# Substitutions in an antibody Fv against a Prochlorococcus cupin protein

Target, a cupin domain-containing protein from Prochlorococcus: MQSTKQWDGNFLPHYPTSNAEITVLRITIPAGVNLPLHTHPVISAGVILQGTLQLTLQDGTTRLFNQGAALIETVNTVHTGKSLGPKDTVVLVFCAGSKHLPTTVQVKTQAL

Starting Fv: VH: QITLKESGPTLVKPTQTLTLTCTVSGFSLTLYHVHWIRQPPGKALEWLGVIMMLGKKDYNAAFMSRLTITKDNSKNQVVLTMNNMDPVDTATYYCARSSIISMPLDYWGQGTLVTVSS VL: DIQMTQSPSSLSASVGDRVTITCKASQDVYILLAWYQQKPGKAPKLLIYDASKLQTGVPDRFSGSGYGTDFTFTISSLQPEDIATYFCQQGHEFPTTFGQGTKLEIK

Here is the predicted structure of the unmutated complex.
Amino acid sequence: MQSTKQWDGNFLPHYPTSNAEITVLRITIPAGVNLPLHTHPVISAGVILQGTLQLTLQDGTTRLFNQGAALIETVNTVHTGKSLGPKDTVVLVFCAGSKHLPTTVQVKTQAL
Amino acid sequence: QITLKESGPTLVKPTQTLTLTCTVSGFSLTLYHVHWIRQPPGKALEWLGVIMMLGKKDYNAAFMSRLTITKDNSKNQVVLTMNNMDPVDTATYYCARSSIISMPLDYWGQGTLVTVSS
Amino acid sequence: DIQMTQSPSSLSASVGDRVTITCKASQDVYILLAWYQQKPGKAPKLLIYDASKLQTGVPDRFSGSGYGTDFTFTISSLQPEDIATYFCQQGHEFPTTFGQGTKLEIK
């Protein structure tokens, strides 16, 4: 996969200009689990090693990624994910960021 | 207490426009999606459409030419408008909510029977 | 559109019986399947979501299983208050679609 666009169709931001830091994550999401709403302040890309991941924006836009699919994550856009089973979702993620930025920021929301 | 309640006319003549209002309480329309579903007497549920928390809409293609869903977040109201009503549109009409994370409809209004006849 | 086919269309059973209803999707819906109970003159009530998760306040005699296209709803020991029509719903894509329903009666 090669793209200048995130999975939501928006263009990637500029690469970091200083203090580059690469983070590589192997993330396991148990089958049926919903992730909390979050953002990524850094550019990241991933590959689904196992399972199926559904990603959803706050506007209701939804994309589904099966085993073997690659994706470019959204930057600074609130979204959530769901592991659709039957197996746990395993994602290998490469983050291109900077020493002073976390890879993920949870967004606190109140459902009444 | 989370509630949804449908209100509007119960009798409509063929060709007329139906307008139903869903009034919600106990949750914010900025945090949940609201759907309209109908059930003809003795028949299966039919999904009509949704207005999402940020205002995006999606309609069942079978009805989209005559269907409009709008909302007013400050008044806690979601409005269904359906043009050119026909006797086959006789049904109980429900509003129901879902979250961003899940499509299941966890709270429903009581429903309102709309009869379309001369 | 994803078609949902329930079996059987009606069912008669005795109090204490194990009841099983099936739902088949025309396309893969993964775990995105819900089950509802509807009593006459009432709105549907959500019982099961994500194929097997019990909604808050629902008795544990109700259960669901399945993945993909084939799903099962079970009442482990039928109670008199379980007389109703039961529906499945796929939540994978719009339009979200419902099964035609299974009417459950007690002998």

The site spans strands and loops of the target. At the start, the heavy chain meets target Q58, D59, N34 and T80, along with the tail from Q110 to L112. The light chain covers target T52, L64, G32, K82 and the loop from L84 to P86.

Residues are numbered sequentially along each chain, not by an antibody scheme. All structures and outcomes here are computed, and none was measured in a lab.

## Step 1: light Y30I

In CDR-L1, light Y30 rests against target T52, L64 and L84. What happens with isoleucine in its place?

The variant ranks far lower than the start, which remains the running best. No reliable pose emerges, but a short, branched side chain probably cannot span the patch that the ring covers.

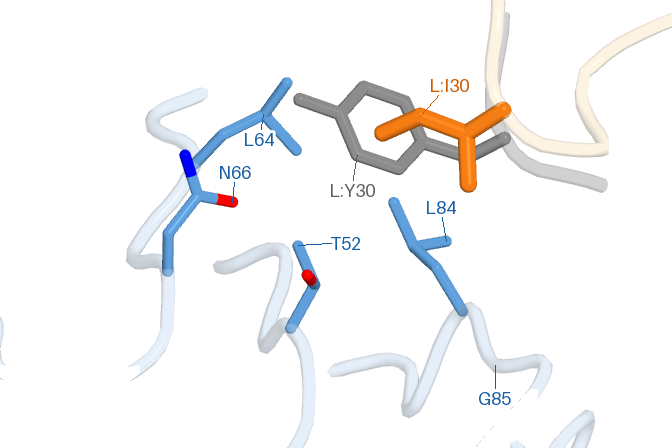
Light Y30I, with the old side chain in gray, the new one in orange, and target T52, L64, N66, L84 and G85 in blue. Here and below, any dashes link polar atoms that lie close in one sampled model; the description keeps to bonds found in a majority of the models.

## Step 2: heavy M52F

Heavy M52, in CDR-H2, only grazes target D59 and G60. How does phenylalanine compare?

Predicted binding is improved, and this becomes the running best. Heavy F52 lies against both residues, while heavy M53 gains contact with target Q58 and heavy I100 with target L37 and L57. Glycine leaves the backbone exposed, which likely suits a flat ring.

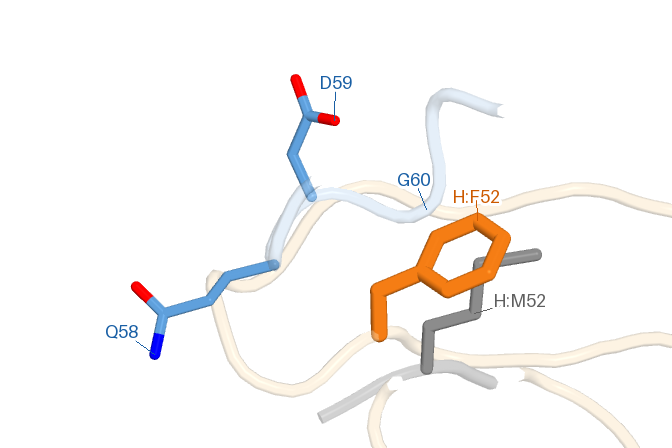
Heavy M52F beside target Q58, D59 and G60.

## Step 3: heavy H33Q + light L32Q

Heavy H33 in CDR-H1 brushes target Q58, and light L32 in CDR-L1 sits on target K82 and L84. What if both become glutamine?

The modelled interaction gets much weaker, so neither is kept. The complex is too uncertain to read. Losing leucine's nonpolar contact is a plausible cause, though either substitution could be responsible.

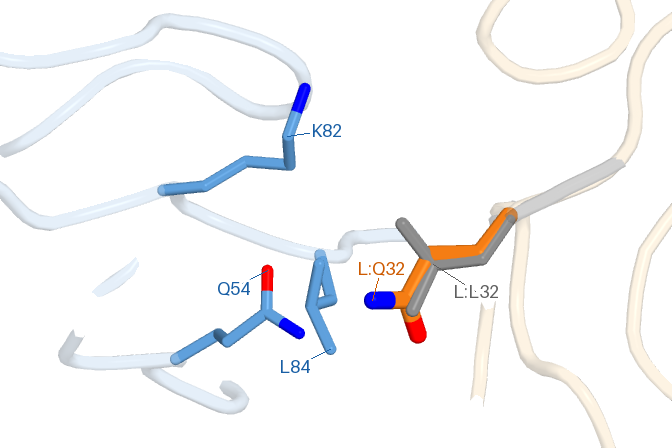
Light L32Q, overlaid on the earlier design's pose, near target Q54, K82 and L84.

## Step 4: heavy L54F

In CDR-H2, heavy L54 leans on target Q58 and D59. How does an aromatic ring fare here?

It is far inferior by the score, and leucine stays. The Fv can no longer be placed with confidence, perhaps because the ring is too bulky for this side of the target loop.

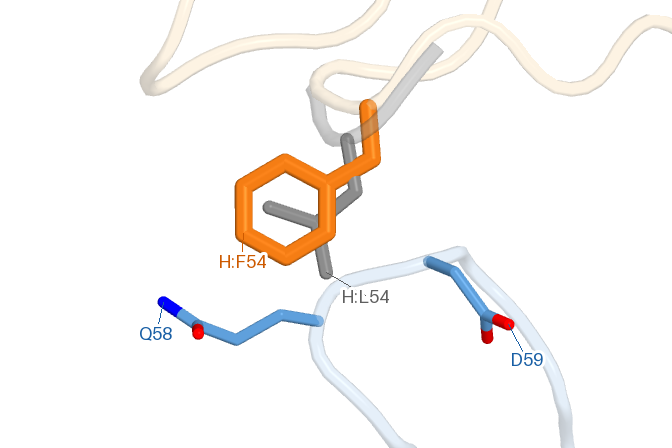
Heavy L54F next to target Q58 and D59.

## Step 5: heavy K56R

Heavy K56, also in CDR-H2, lies against target D59. What does exchanging lysine for arginine do?

Predicted binding is essentially unchanged, and the running best keeps lysine. Arginine hydrogen-bonds to the backbone of target D59, and light K53 is no longer near the like charge of target K82. Either long, positive side chain seems to suit the acidic target residue.

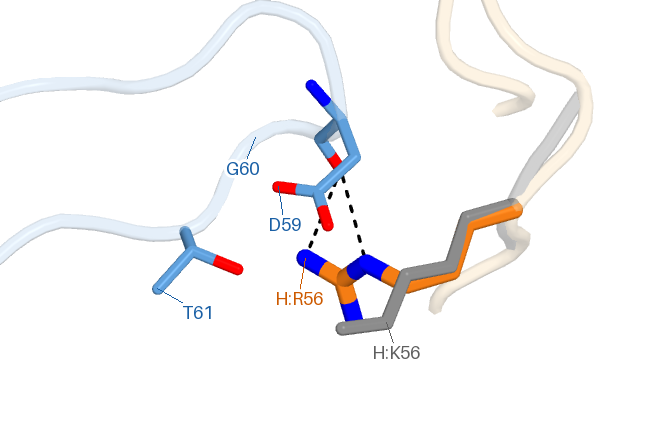
Heavy K56R with target D59, G60 and T61.

## Step 6: heavy L54I + light K53H

Heavy L54 touches target Q58 and D59. Light K53, in CDR-L2, contacts target G32 and hydrogen-bonds to its backbone, but sits near positive target K82. What follows when they become isoleucine and histidine?

The pair ranks lower and is dropped. Heavy I54 keeps the same partners, whereas light H53 has no lasting contact. The lost hydrogen bond may matter, but its effect cannot be separated from isoleucine's different shape.

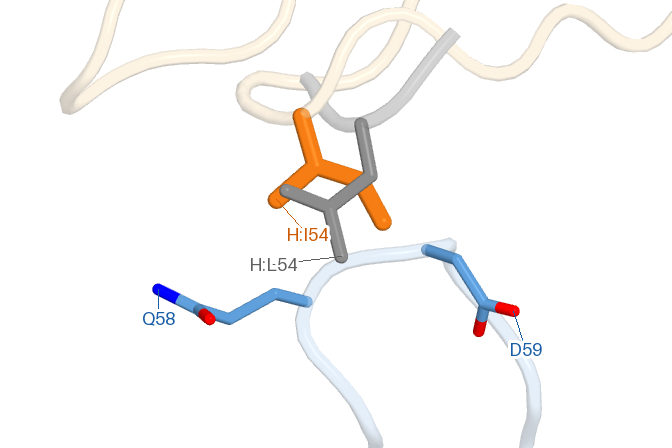
Heavy L54I alongside target Q58 and D59.

## Step 7: heavy D58K + light H92V

Heavy D58 in CDR-H2 has no stable contact with the target, while light H92 in CDR-L3 rests on target L64. How do lysine and valine perform?

Together they are superior by the score, and both join the running best. Heavy K58 also lacks a steady partner, and light V92 only skims target L64. The contacts do not explain the gain, and neither substitution can be credited alone.

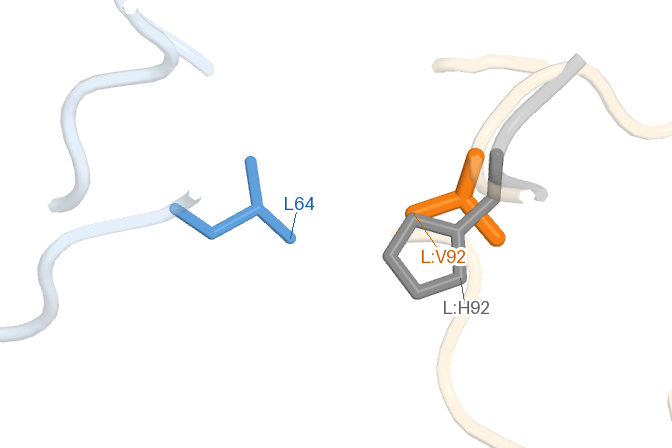
Light H92V near target L64.

## Step 8: heavy S28L

Heavy S28, in CDR-H1, just reaches target L112. What is the effect of leucine?

The ranking hardly moves, so serine is retained. Heavy L28 does settle against target L112, but a contact at the presumably mobile end of the chain may be worth little.

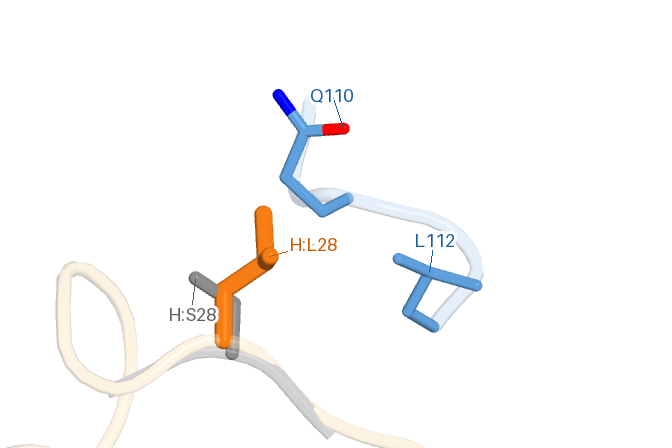
Heavy S28L with target Q110 and L112.

## Step 9: light S52T

Light S52, in CDR-L2, makes no consistent target contact. Does threonine change anything?

Predicted binding stays about the same, and the running best stands. Light T52 does not engage the target either, so its extra methyl group probably has nothing to act on.

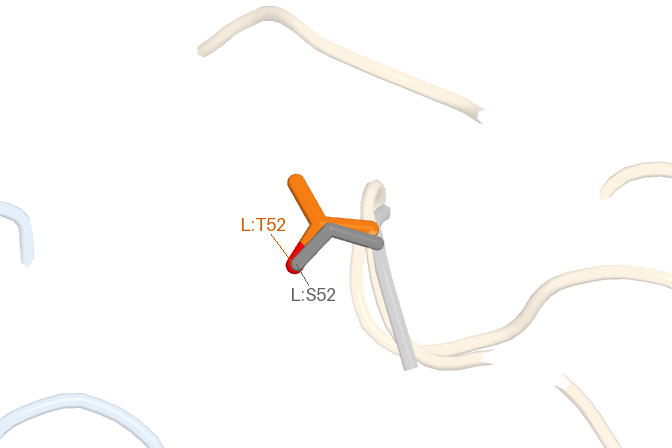
Light S52T, with no target residue close enough to be drawn.

## Step 10: heavy F52D

The ring of heavy F52 covers target D59 and G60. What does aspartate do there?

Predicted binding is sharply reduced, and phenylalanine stays. With no dependable pose to inspect, the likely explanation is that aspartate removes the broad packing surface and brings a negative charge toward target D59.

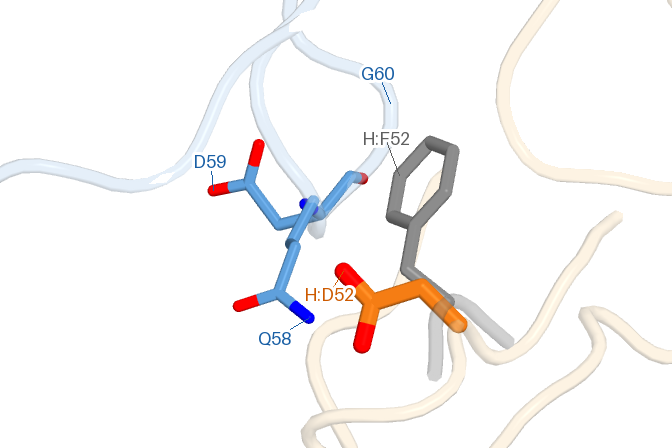
Heavy F52D beside target Q58, D59 and G60.

## Step 11: heavy G26R + light I31F

Heavy G26 in CDR-H1 grazes target L112, and light I31 in CDR-L1 touches target L84. How does the design respond to larger residues at both?

It ranks lower, and both are discarded. Heavy R26 finds no steady partner. Light F31 reaches target G32, K82 and L84, and light Y67 gains packing and a backbone hydrogen bond at target L84, but heavy I101 loses target T80. The ring may shift the Fv, or the heavy loop may need glycine's flexibility.

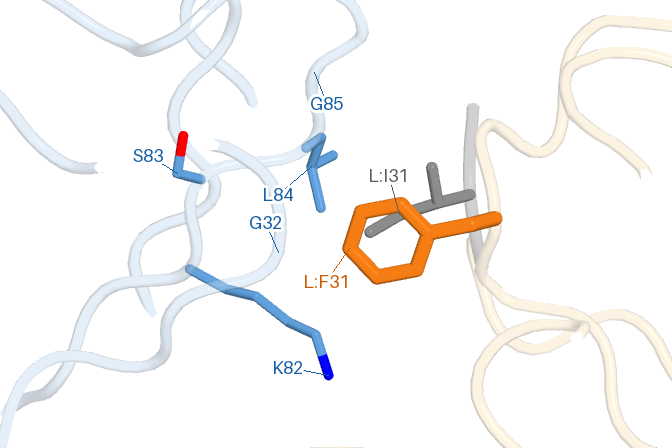
Light I31F among target G32, K82, S83, L84 and G85.

## Step 12: light D50E

In CDR-L2, light D50 forms a salt bridge with target K82. What if the acid is one carbon longer?

The modelled interaction gets weaker, so aspartate remains. Light E50 keeps the bridge and also lies against the lysine, so the contacts show no obvious loss. Fitting the longer side chain may carry a cost in strain.

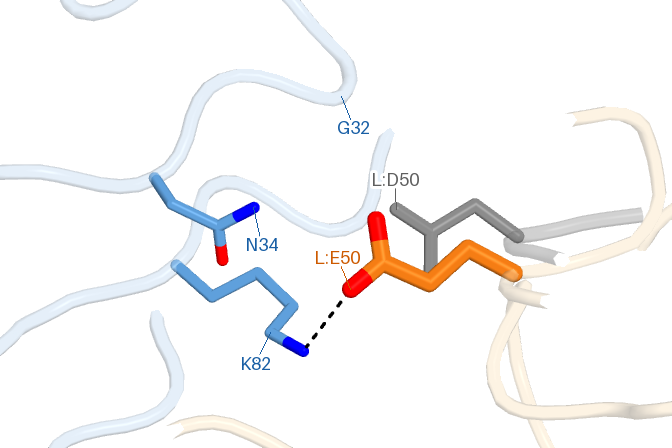
Light D50E with target G32, N34 and K82.

## Step 13: heavy I101F

Heavy I101, in CDR-H3, contacts target T80 and K82 in the running best. Where does phenylalanine rank?

It ranks higher and is carried forward. Heavy F101 spreads over target N34, T56, T80, G81 and K82. Light D50 gains packing against target K82, while heavy I100 loses target L37. The ring probably fills a shallow space over the strand glycine that isoleucine leaves open.

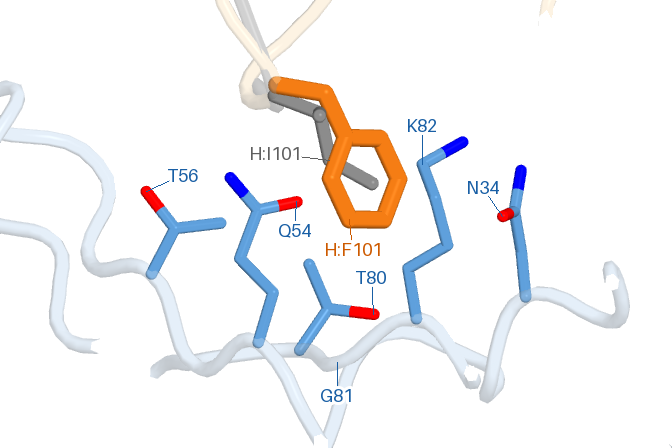
Heavy I101F amid target N34, Q54, T56, T80, G81 and K82.

## Step 14: heavy F52I

Heavy F52 still lies on target D59 and G60. How does nonpolar, branched isoleucine compare?

The result is far inferior by the score and is not kept. Heavy I52 touches the same residues, but heavy I100 loses target T56, L57 and T80. New contacts from heavy Y32 to target L112 and heavy F101 to target L37 evidently do not compensate. The ring at heavy 52 may help seat CDR-H3.

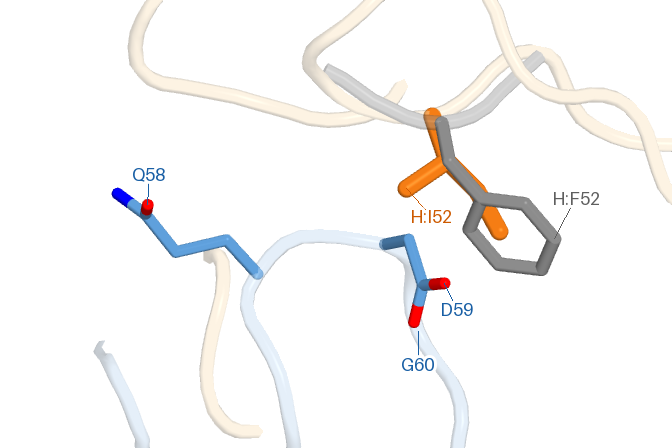
Heavy F52I next to target Q58, D59 and G60.

## Step 15: heavy G26D + light L32I

Heavy G26 brushes target L112, and light L32 rests on target K82 and L84. What comes of aspartate and isoleucine at these positions?

Predicted binding is reduced, leaving the running best in place. Heavy D26 holds no contact, and light I32 keeps only target L84. CDR-H3 gives up target T56 and G81 while gaining target L37 and a backbone hydrogen bond to target K82. Leucine's shape may fit better, though losing glycine could also contribute.

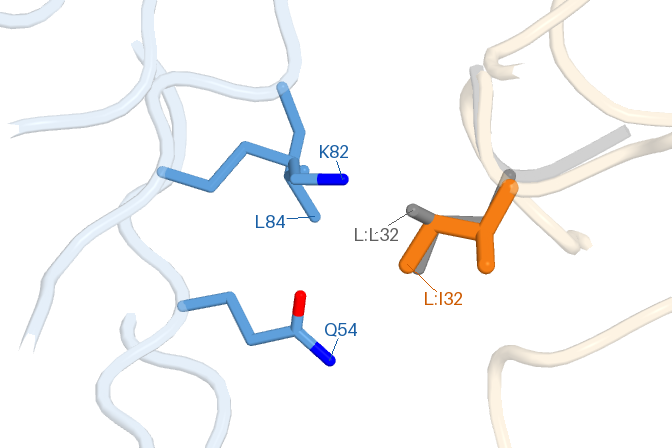
Light L32I near target Q54, K82 and L84.

## Step 16: heavy F52P + light V92A

Heavy F52 covers target D59 and G60, while light V92 skims target L64. What happens with proline and alanine?

The variant ranks much lower and is set aside. Heavy P52 retains only target D59, and light A92 lightly touches target T62 and L64. Heavy K56 loses its packing against target D59, and heavy I100 loses target T56 and L57. Removal of the ring is the likelier cause, given steps 10 and 14, although this pair does not isolate it.

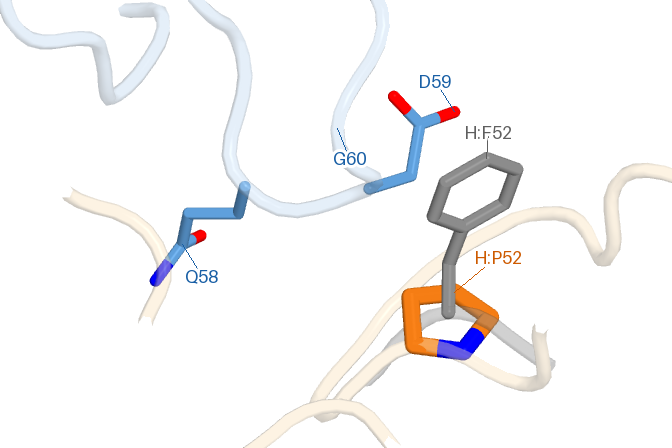
Heavy F52P with target Q58, D59 and G60.

## Step 17: heavy F27Y + heavy K56H

Heavy F27 in CDR-H1 now only grazes target L112, and heavy K56 has both packing and a salt bridge with target D59. How do tyrosine and histidine fare?

The modelled interaction weakens, and neither is adopted. Heavy Y27 has no stable contact, heavy H56 touches target D59 without the bridge, and heavy I100 and F101 both lose target T56. Histidine is mostly uncharged, which could explain the decline, but tyrosine may share responsibility.

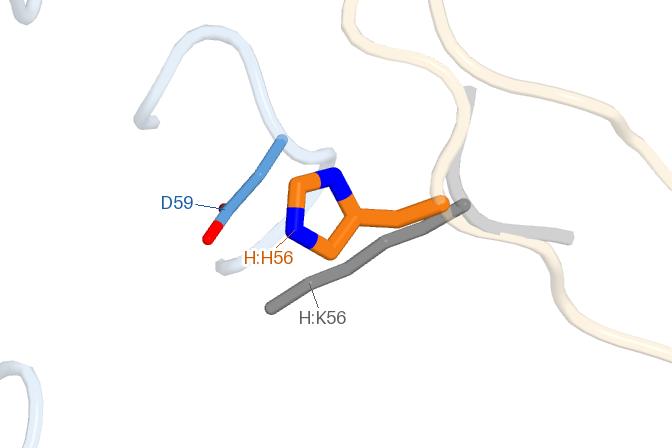
Heavy K56H beside target D59.

## The overall best

The design from step 13 ranks highest, far above the start, and has a confidently predicted interface. It carries heavy M52F + heavy D58K + heavy I101F + light H92V.

Its sequence: VH: QITLKESGPTLVKPTQTLTLTCTVSGFSLTLYHVHWIRQPPGKALEWLGVIFMLGKKKYNAAFMSRLTITKDNSKNQVVLTMNNMDPVDTATYYCARSSIFSMPLDYWGQGTLVTVSS VL: DIQMTQSPSSLSASVGDRVTITCKASQDVYILLAWYQQKPGKAPKLLIYDASKLQTGVPDRFSGSGYGTDFTFTISSLQPEDIATYFCQQGVEFPTTFGQGTKLEIK

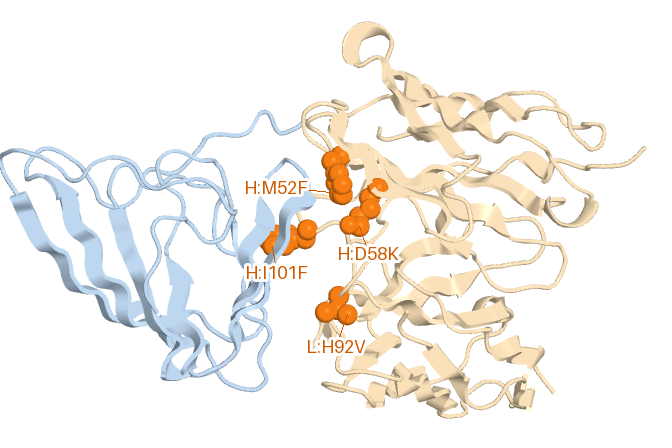
The whole final complex, with the target in pale blue, the binder in pale orange, and side chains that differ from the start as orange spheres.

## What this target wants

The predictions favor phenylalanine at heavy 52 and heavy 101, lying over target G60 and G81 respectively. Around them, heavy M53, L54 and I100 pack along target T56 to D59. A long, positive side chain at heavy 56, lysine or arginine, suits target D59.

On the light chain, they favor tyrosine at 30 across target T52, L64 and L84, and the short acid at 50 paired with target K82. Light I31 and L32 add nonpolar contact with target L84, and light K53 hydrogen-bonds to the backbone of target G32, though these positions vary only in paired substitutions. Framework residue light Y67, never varied, bonds to the backbone of target G85. Heavy K58 and light V92 are supported only as a pair.

The predictions disfavor replacing the rings at heavy 52 or light 30, placing phenylalanine at heavy 54, and lengthening light D50. Extra contact alone is a poor guide: packing against the target's tail from heavy 28 leaves predicted binding about where it was.